# Mutating a minibinder against a type VI secretion protein

The starting design was a 77-residue minibinder that set its β-strands, neighbouring loops and second helix against a type VI secretion protein.

Target: MILRYAYGVGLSMLLSLAPSLASQTRDCPQIVSNVERLACFDQAAGTPAHVTKLQWSAPEQDSPTLRRVMTHEAGRSPEELTFRLEKGDDGLMISAPAIASVAPHPYLVISCVQNISRLQLVTAQPIDAGRVMVRLQGERGSTLATPWQVTENGQVLDAGRGLPGIEQIKPLIGAHRIQVESDNPAVDGLVFDAQGLDPLIDEARKACRW

Starting design: MKFEEALEKLKEFVKSNEKKLEIKDGDLIIEMAKKEFEGEIYYGIKMRYGDKMPLNTTVQNEEDLEKALKIYYDLLV

Predicted starting complex, target first:
Amino acid sequence: MILRYAYGVGLSMLLSLAPSLASQTRDCPQIVSNVERLACFDQAAGTPAHVTKLQWSAPEQDSPTLRRVMTHEAGRSPEELTFRLEKGDDGLMISAPAIASVAPHPYLVISCVQNISRLQLVTAQPIDAGRVMVRLQGERGSTLATPWQVTENGQVLDAGRGLPGIEQIKPLIGAHRIQVESDNPAVDGLVFDAQGLDPLIDEARKACRW
Amino acid sequence: MKFEEALEKLKEFVKSNEKKLEIKDGDLIIEMAKKEFEGEIYYGIKMRYGDKMPLNTTVQNEEDLEKALKIYYDLLV
């Protein structure tokens, strides 16, 4: 195991190149993640990343869904990357933070609440749009690119409740990695570690009977 | 513990061979861990101050570590 990761020596070289080279404008176009690419260009141009205290300092003013996710995620250990499942009186929630993003992280959320399944991207930084085109890509399949509705003061992108959401969860079964493709830079290029997600989806299927 | 001192300790941890770090200083608790995904190393950071809700994130480099820690200090401390 360590030898495989250690022999990602090119990965070690990539680690030192990508993050530490954020100050060099000519390397920015080579960054795959749109969020990281934007941050790279902002740094090179002398513009700060758009991070405001409002998204973090007033969680009670945030969307109800964001507050629920952050409460759930407060139990995450620093060594955990993968999706976590939490059961409550109202149902269950499966969530993971995006990898390699500066806080506040977007979360990918699968939930079953009152027998209604949902698939959502949840972010503390509000998105100024009514709809965002989203495709989720996994190893075994991808969703269609569809408009996700922006709700809850810009902090929730919703794939659709019930059947429409379920149909976008199904192609993700078997994935070890989920990547977001979008027309909005706030979520385009996000990556989630989907190892171990399948048994959690099975719990959501049981809870929502699909 | 002041922001600069905490940042230096976290940077030292990033360069070290240690897998986990815990800093406790009164009400302040900072935990940090190294994790791997697709051959890349990521750093998880969890920060709590007193009874406030813990904040956690994942970063890939020291520049993003500094940004995240600054936000956390502004929010919690």
């Amino acid at each position: 195991m360590i030898l495989r990761y250690a022999y990602g020596v090119g990965l070690s070289m990539l680690l030192s190149l990508a993050p530490s080279l954020a100050s060099q404008t000519r390397d920015c176009p080579q960054i795959v993640s749109n969020v990281e690419r934007l941050a790279c260009f902002d740094q090179a141009a002398g513009t700060p990343a758009h991070v405001t205290k409002l998204q973090w300092s007033a969680p009670e003013q945030d969307s109800p869904t964001l507050r629920r996710v952050m409460t759930h995620e407060a139990g995450r250990s620093p060594e955990e990357l993968t999706f976590r499942l939490e059961k409550g009186d109202d149902g269950l929630m499966i969530s993971a933070p995006a990898i390699a993003s500066v806080a506040p992280h977007p979360y990918l959320v699968i939930s079953c609440v009152q027998n209604i399944s949902r698939l959502q991207l949840v972010t503390a930084q509000p998105i100024d749009a009514g709809r965002v085109m989203v495709r989720l890509q996994g190893e075994r399949g991808s969703t269609l690119a569809t408009p996700w509705q922006v709700t809850e003061n810009g902090q929730v992108l919703d794939a659709g409740r019930g059947l429409p959401g379920i149909e976008q969860i199904k192609p993700l079964i078997g994935a070890h990695r989920i990547q977001v493709e979008s027309d909005n830079p706030a979520v385009d290029g996000l990556v989630f570690d989907a190892q171990g997600l399948d048994p959690l989806i099975d719990e959501a299927r049981k809870a929502c009977r699909w | 513990m002041k922001f600069e001192e905490a940042l230096e300790k976290l940077k030292e941890f990033v360069k070290s061979n240690e897998k986990k770090l815990e800093i406790k200083d009164g009400d302040l608790i900072i935990e940090m861990a190294k994790k791997e995904f697709e051959g890349e190393i990521y750093y998880g950071i969890k920060m709590r101050y007193g009874d406030k809700m813990p904040l956690n994130t994942t970063v890939q480099n020291e520049e993003d570590l500094e940004k995240a820690l600054k936000i956390y200090y502004d929010l919690l401390v």

Binder Phe37 and Tyr42 met the target around Ile99, while Lys46 and Asn56 hydrogen-bonded to the target backbone between Glu73 and Arg76. Binder Lys20 and Glu38 formed salt bridges with target Glu79 and Arg177, respectively, and Leu55, Ile71 and Leu75 lay against target Trp56.

All structures and effects described here were predicted by computer, and none was measured in the laboratory. Each step mutated the best binder so far, called the reference, and was compared with it.

## 1. Asn61 to Tyr

Mutating Asn61 to Tyr left predicted binding essentially unchanged. Neither side chain at this loop position made lasting contact with the target, although the pose shifted. The starting design remained the reference.

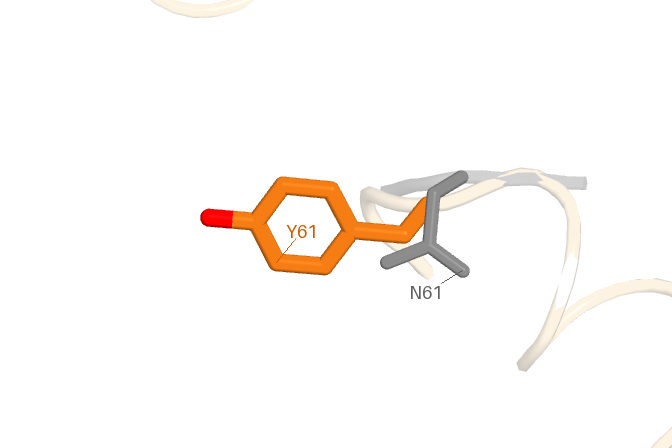
Asn61 to Tyr, with the old binder overlaid on the new pose, the old side chain gray and the new orange; target residues, blue in the close-ups, are too distant to appear. The close-ups each come from a single predicted structure, whose polar contacts are dashed; the text goes by what most predictions agree on, which may be fewer bonds.

## 2. Glu38 to Arg and Ile45 to Met

Glu38 to Arg with Ile45 to Met gave a far poorer predicted binder, which could not be placed reliably and was discarded. Loop residue Glu38 had paired with target Arg177, whereas Ile45, in strand 3, had only grazed target Pro78. Reversing the charge may have replaced attraction with repulsion, despite the nearby acidic target Glu139, but the mutations were not separated.

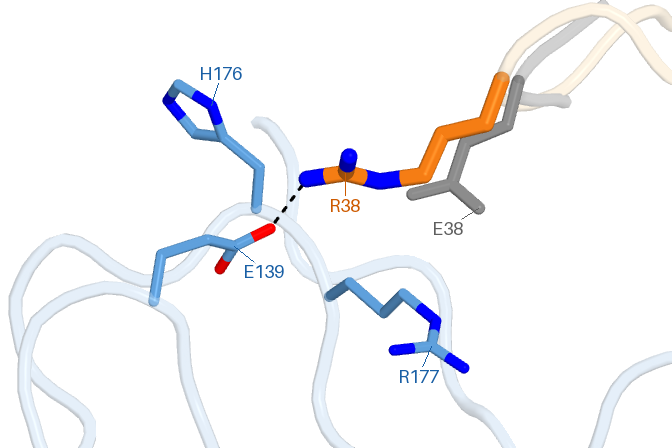
Glu38 to Arg beside target Glu139, His176 and Arg177.

## 3. Glu40 to Gln

Glu40 to Gln was predicted to be tolerated, without gain. This strand 3 position had no persistent target contact before or after, so its charge appeared to matter little. The reference was retained.

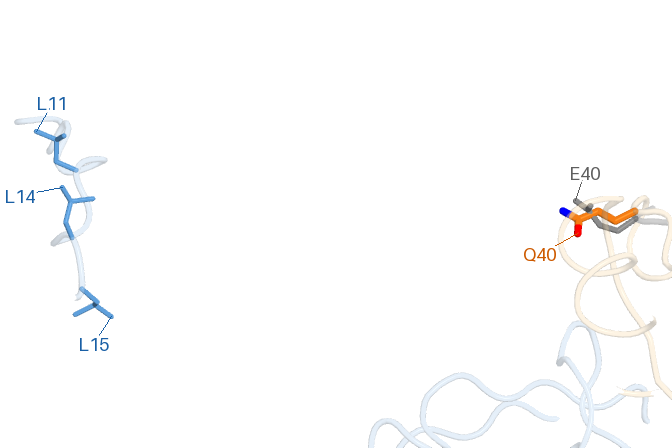
Glu40 to Gln with target Leu11, Leu14 and Leu15.

## 4. Glu38 to Ser and Glu40 to His

Glu38 to Ser and Glu40 to His were together predicted to be severely damaging, and were dropped. No dependable pose emerged. Short, neutral serine cannot form the salt bridge to target Arg177, making position 38 the likelier cause, although histidine at the previously unengaged position 40 was not tried alone.

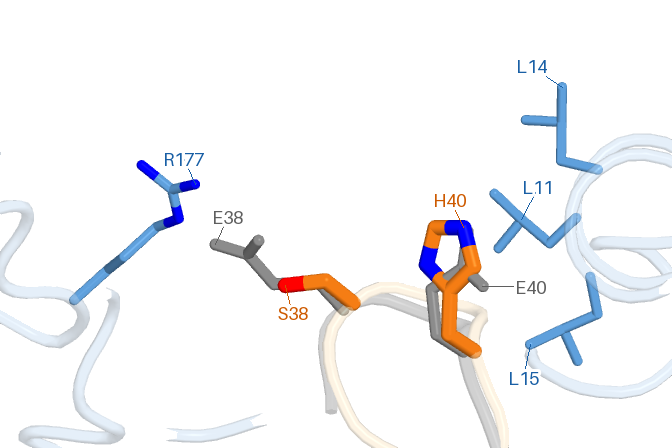
Glu38 to Ser and Glu40 to His, overlaid on the earlier pose, with target Leu11, Leu14, Leu15 and Arg177.

## 5. Glu31 to Tyr and Lys46 to Arg

With Glu31 to Tyr and Lys46 to Arg, predicted affinity was lower and the pose uncertain. Glu31, in strand 2, had brushed target Pro78. Lys46, in strand 3, had rested on that proline and hydrogen-bonded to the backbone of target Ala74 and Arg76. Arginine's broader tip might fit those carbonyls poorly, or the tyrosine might crowd the site. Neither mutation was kept.

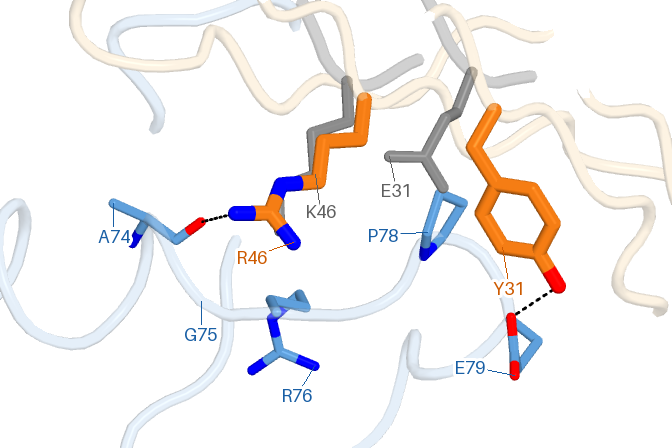
Lys46 to Arg and Glu31 to Tyr near target Ala74, Arg76 and Pro78.

## 6. Thr58 to Asn

Thr58 to Asn was predicted to improve binding. In strand 4, threonine had only skimmed target Leu81, Ala100, Ser101 and His105. Asparagine settled against target Leu81 and Ile99 and hydrogen-bonded to the backbone of Ala98. Its amide reaches farther than threonine's hydroxyl, which plausibly let it engage this loop. This variant became the reference.

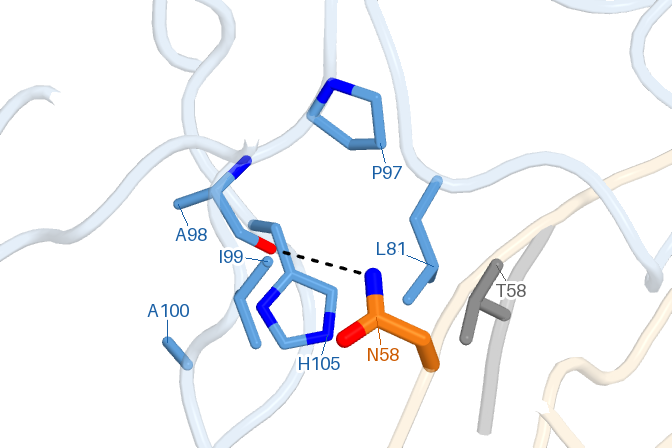
Thr58 to Asn among target Leu81, Ala98, Ile99 and Ala100.

## 7. Val59 to Trp and Ile71 to Met

Predicted binding was sharply reduced by Val59 to Trp with Ile71 to Met, and the pair was rejected. In the reference, Val59 in strand 4 lightly touched target Ala100, and Ile71 in helix 2 lightly touched target Ala103. Such faint contacts do not explain why the variant lacked a reliable pose; a bulky tryptophan may have disturbed the binder's own packing.

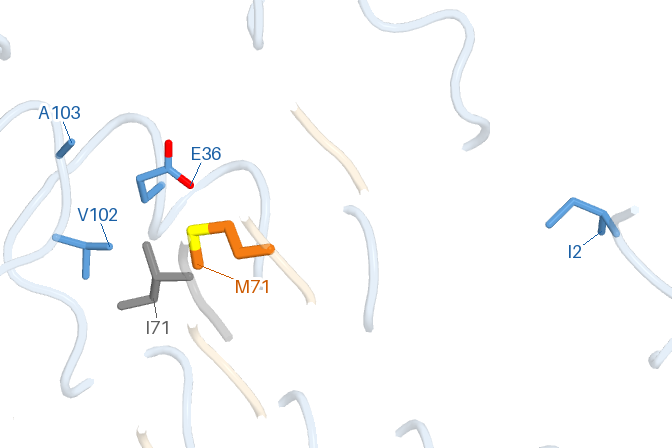
Ile71 to Met with target Ile2, Glu36, Val102 and Ala103.

## 8. Ala33 to His and Leu75 to Phe

Ala33 to His combined with Leu75 to Phe was predicted to impair binding greatly. Ala33, in strand 2, had fitted against target Pro78 and Glu79, and Leu75, in helix 2, against target Val51 and Trp56. Either new ring could have overfilled its site, but the pose was too uncertain to tell. The reference stood.

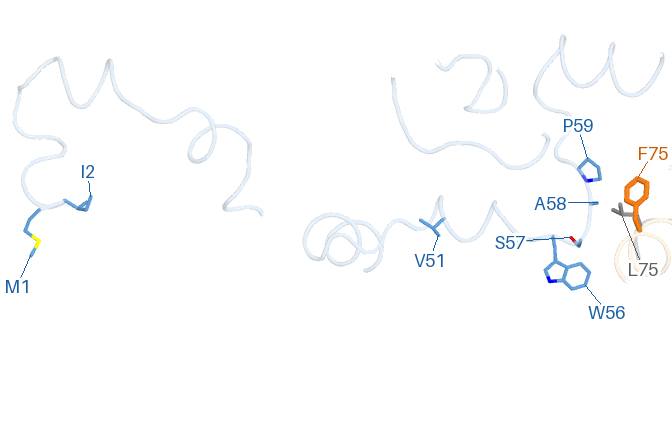
Leu75 to Phe near target Val51, Trp56 and Ser57.

## 9. Asp74 to Glu

Asp74 to Glu made no appreciable difference to predicted affinity and was not adopted. Neither acid in helix 2 consistently reached the target. Elsewhere, binder Asn56 gained a backbone hydrogen bond with target His105, while binder Glu38 lost its packing against target Arg177.

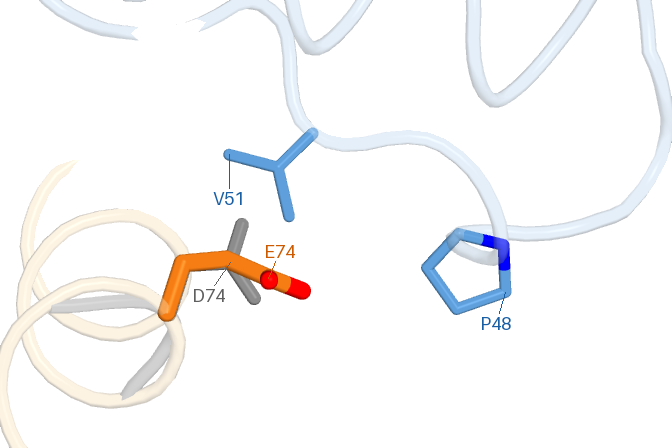
Asp74 to Glu, with the old binder overlaid on the new pose, near target Pro48 and Val51.

## 10. Tyr72 to Met and Leu75 to Glu

Tyr72 to Met with Leu75 to Glu produced a better predicted binder. Both lie in helix 2. Tyr72 had made no stable target contact, but flexible, nonpolar Met72 lay against target Trp56. Glu75 exchanged leucine's contacts with target Val51 and Trp56 for a hydrogen bond to Ser57, and binder Ile71 gained contact with target Leu54. The helix appeared better seated, though neither mutation could be credited alone. Both entered the reference.

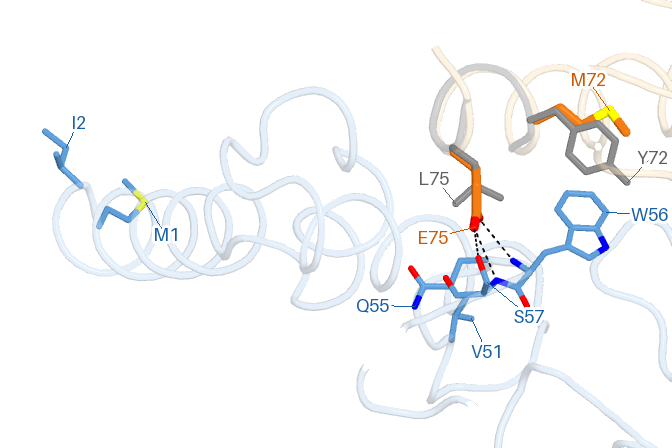
Leu75 to Glu and Tyr72 to Met near target Val51, Trp56 and Ser57.

## 11. Glu38 to Lys and Met53 to Leu

Predicted affinity was much lower after Glu38 to Lys and Met53 to Leu, so neither was retained. The binder's position was unresolved. Lysine would again confront target Arg177 with a like charge, and branched leucine might not reproduce the fit of loop residue Met53 along target Met70, Thr71 and Ala74.

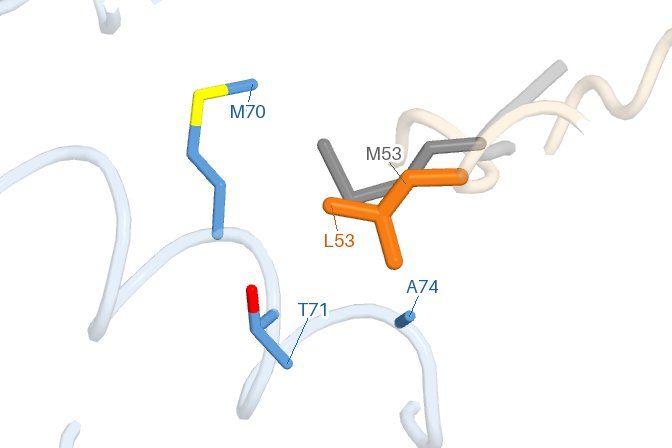
Met53 to Leu beside target Met70, Thr71 and Ala74.

## 12. Ala33 to Gln and Thr57 to Val

Ala33 to Gln and Thr57 to Val were jointly predicted to be highly damaging, left no credible pose, and were set aside. Glutamine added length where alanine had sat against target Pro78 and Glu79. Valine kept the shape of strand 4 residue Thr57, which had contacted target Trp56, but lacked its hydroxyl. Crowding or lost polarity could have been responsible.

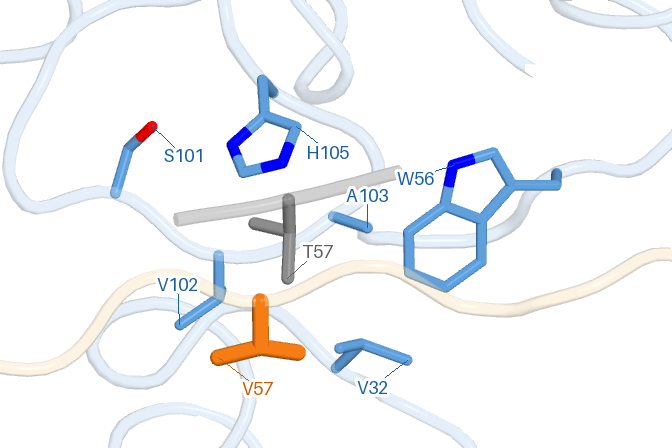
Thr57 to Val near target Trp56, Val102 and His105.

## 13. Asn56 to Arg and Ala68 to Pro

The variant carrying Asn56 to Arg and Ala68 to Pro was a much poorer predicted binder, with no settled placement. Asn56, in strand 4, had hydrogen-bonded to the backbone of target Glu73 and leaned on Arg76, which an arginine might repel. Ala68 had no regular target contact, but proline could have broken helix 2. The reference was unchanged.

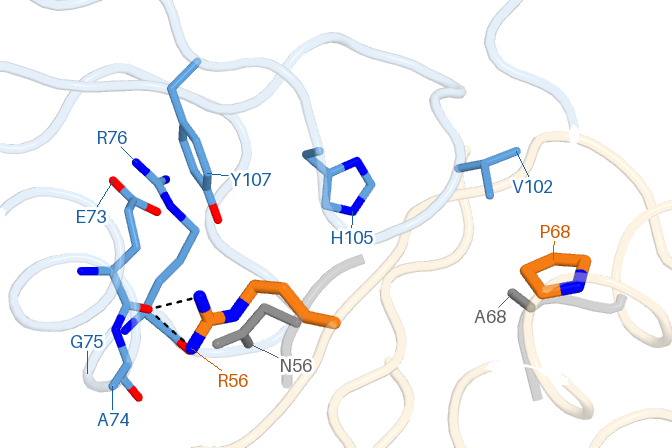
Asn56 to Arg and Ala68 to Pro, with target Glu73, Arg76 and His105.

## 14. Glu31 to Asp and Phe37 to Tyr

Glu31 to Asp with Phe37 to Tyr reduced predicted binding and was not carried forward. In strand 2, the shorter Asp31 loosened the contact that Glu31 had by then made with target Pro78. Tyr37 kept phenylalanine's contacts with target Ile99 and Asp193 but lost Arg177 and Val191, perhaps because its hydroxyl displaced the ring. Either loss could have contributed.

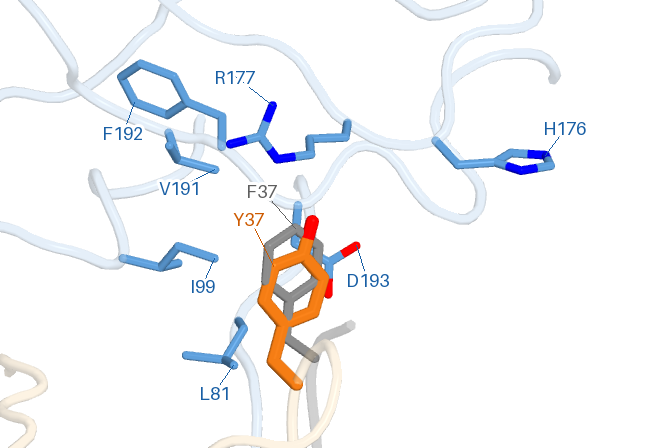
Phe37 to Tyr among target Ile99, Arg177, Val191 and Asp193.

## 15. Lys35 to Ala and Gln60 to Ala

Lys35 to Ala and Gln60 to Ala were predicted to be strongly advantageous, and the variant became the reference. In strand 2, Lys35 had by this stage contacted only target Leu81, whereas Ala35 met both Glu79 and Leu81. Loop position 60 grazed target Ala100 before and after, and binder Lys20 lost its packing against target Glu79. Trimming long, flexible side chains may have allowed a closer fit, but these modest contact changes do not fully explain the gain.

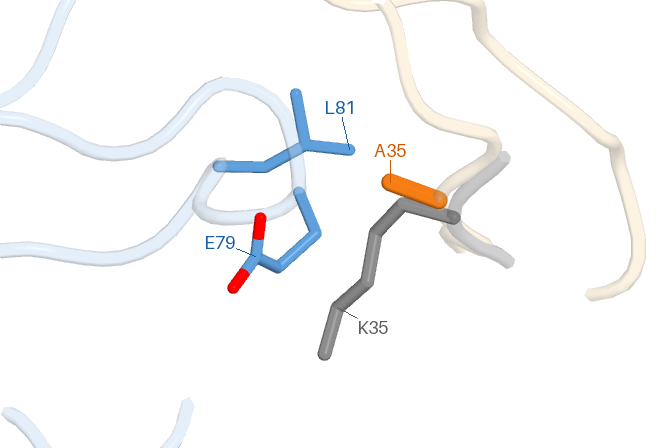
Lys35 to Ala beside target Glu79 and Leu81.

## 16. Glu31 to Gln and Tyr42 to Asp

Glu31 to Gln together with Tyr42 to Asp was predicted to impair binding severely, and was abandoned. Position 31 stayed marginal to target Pro78. In strand 3, Tyr42 had covered target Leu81, Ile99 and Ala100, but Asp42 retained only Leu81. Binder Asn58 gained contact with target His105, and Glu38 lost packing against target Arg177. A small acid facing a nonpolar patch was the more probable cause.

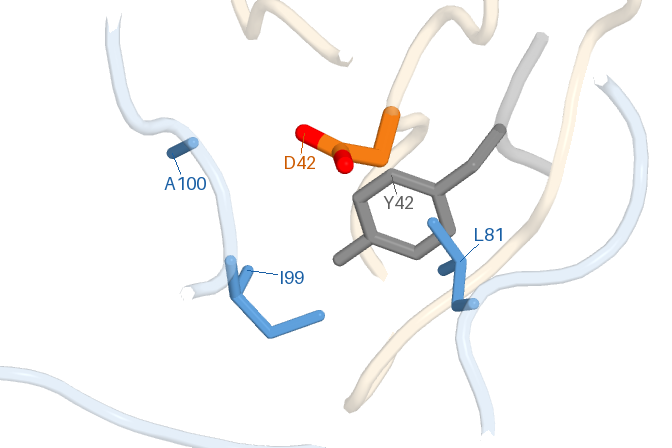
Tyr42 to Asp facing target Leu81, Ile99 and Ala100.

## 17. Ala33 to Tyr and Asn58 to Thr

Ala33 to Tyr and Asn58 to Thr lowered predicted affinity substantially, leaving the reference in place. Tyr33 still contacted target Pro78 and Glu79. Thr58, however, lost asparagine's hydrogen bonds to the backbone of target Ala98 and Ala100 and merely skimmed Leu81 and Ser101. The binder also lost the Lys20 salt bridge and Ala35 contact with target Glu79, and Glu38 packing against target Arg177. The result agreed with step 6, although the bulky tyrosine may have added to the damage.

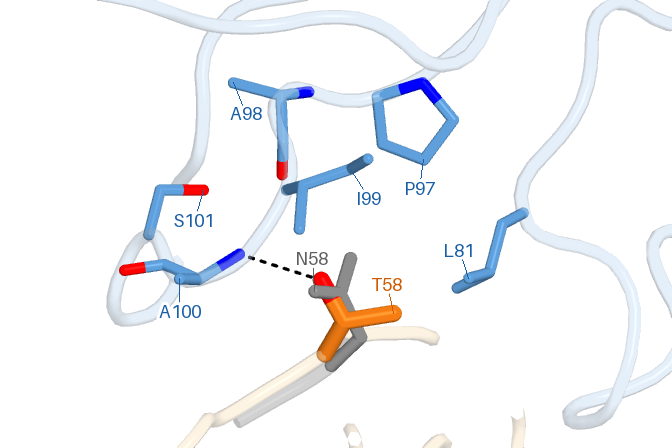
Asn58 to Thr near target Leu81, Ala98, Ala100 and Ser101.

## 18. Tyr42 to Trp and Ala60 to Asn

Tyr42 to Trp with Ala60 to Asn yielded a poorer predicted binder, which was not kept. The pose changed: Trp42 held target Ile99 and reached Val191 but gave up Leu81 and Ala100, while Asn60 lost alanine's slight contact with target Ala100. The larger ring may have been a worse match for the patch, though its effect was not isolated.

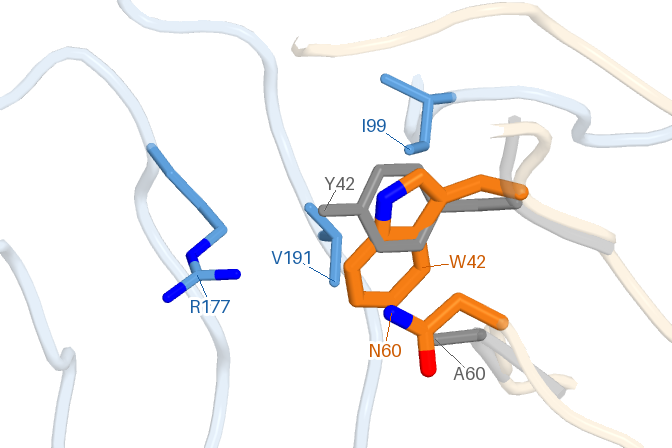
Tyr42 to Trp and Ala60 to Asn, with the old binder overlaid on the new pose, near target Ile99, Arg177 and Val191.

## The final design and what the target favors

The best design came from step 15 and was a far better predicted binder than the start, with a confidently modelled interface. It carried Lys35 to Ala, Thr58 to Asn, Gln60 to Ala, Tyr72 to Met and Leu75 to Glu.

Final design: MKFEEALEKLKEFVKSNEKKLEIKDGDLIIEMAKAEFEGEIYYGIKMRYGDKMPLNTNVANEEDLEKALKIMYDELV

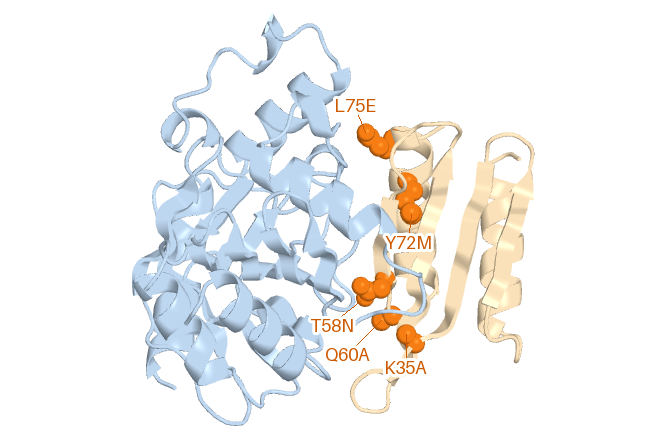
The final complex, with the target pale blue, the binder pale orange and the mutated side chains as orange spheres.

The predictions favored Phe37 and Tyr42 covering the largely nonpolar surface around target Ile99, and small residues at binder positions 33 and 35 along target Pro78, Glu79 and Leu81. They also favored side chains that bond to the target backbone: Asn58, the only improvement isolated by a single mutation, along with Lys46 and Asn56. Binder Glu38 and Lys20 supplied opposite charges for target Arg177 and Glu79, and Met53 lay along the target helix at Met70.

Target Trp56 was flanked by binder Leu55, Thr57, Ile71 and Glu75. The Met72 contact and the bond from Glu75 to target Ser57 were not evident in the final model, so neither should be assumed essential.

The predictions argued against removing the acid at binder position 38, enlarging position 33, replacing the rings at 37 and 42, or restoring threonine at 58, although these warnings rest mostly on paired mutations. Single changes at positions 40, 61 and 74, which lacked lasting target contact, offered no predicted gain.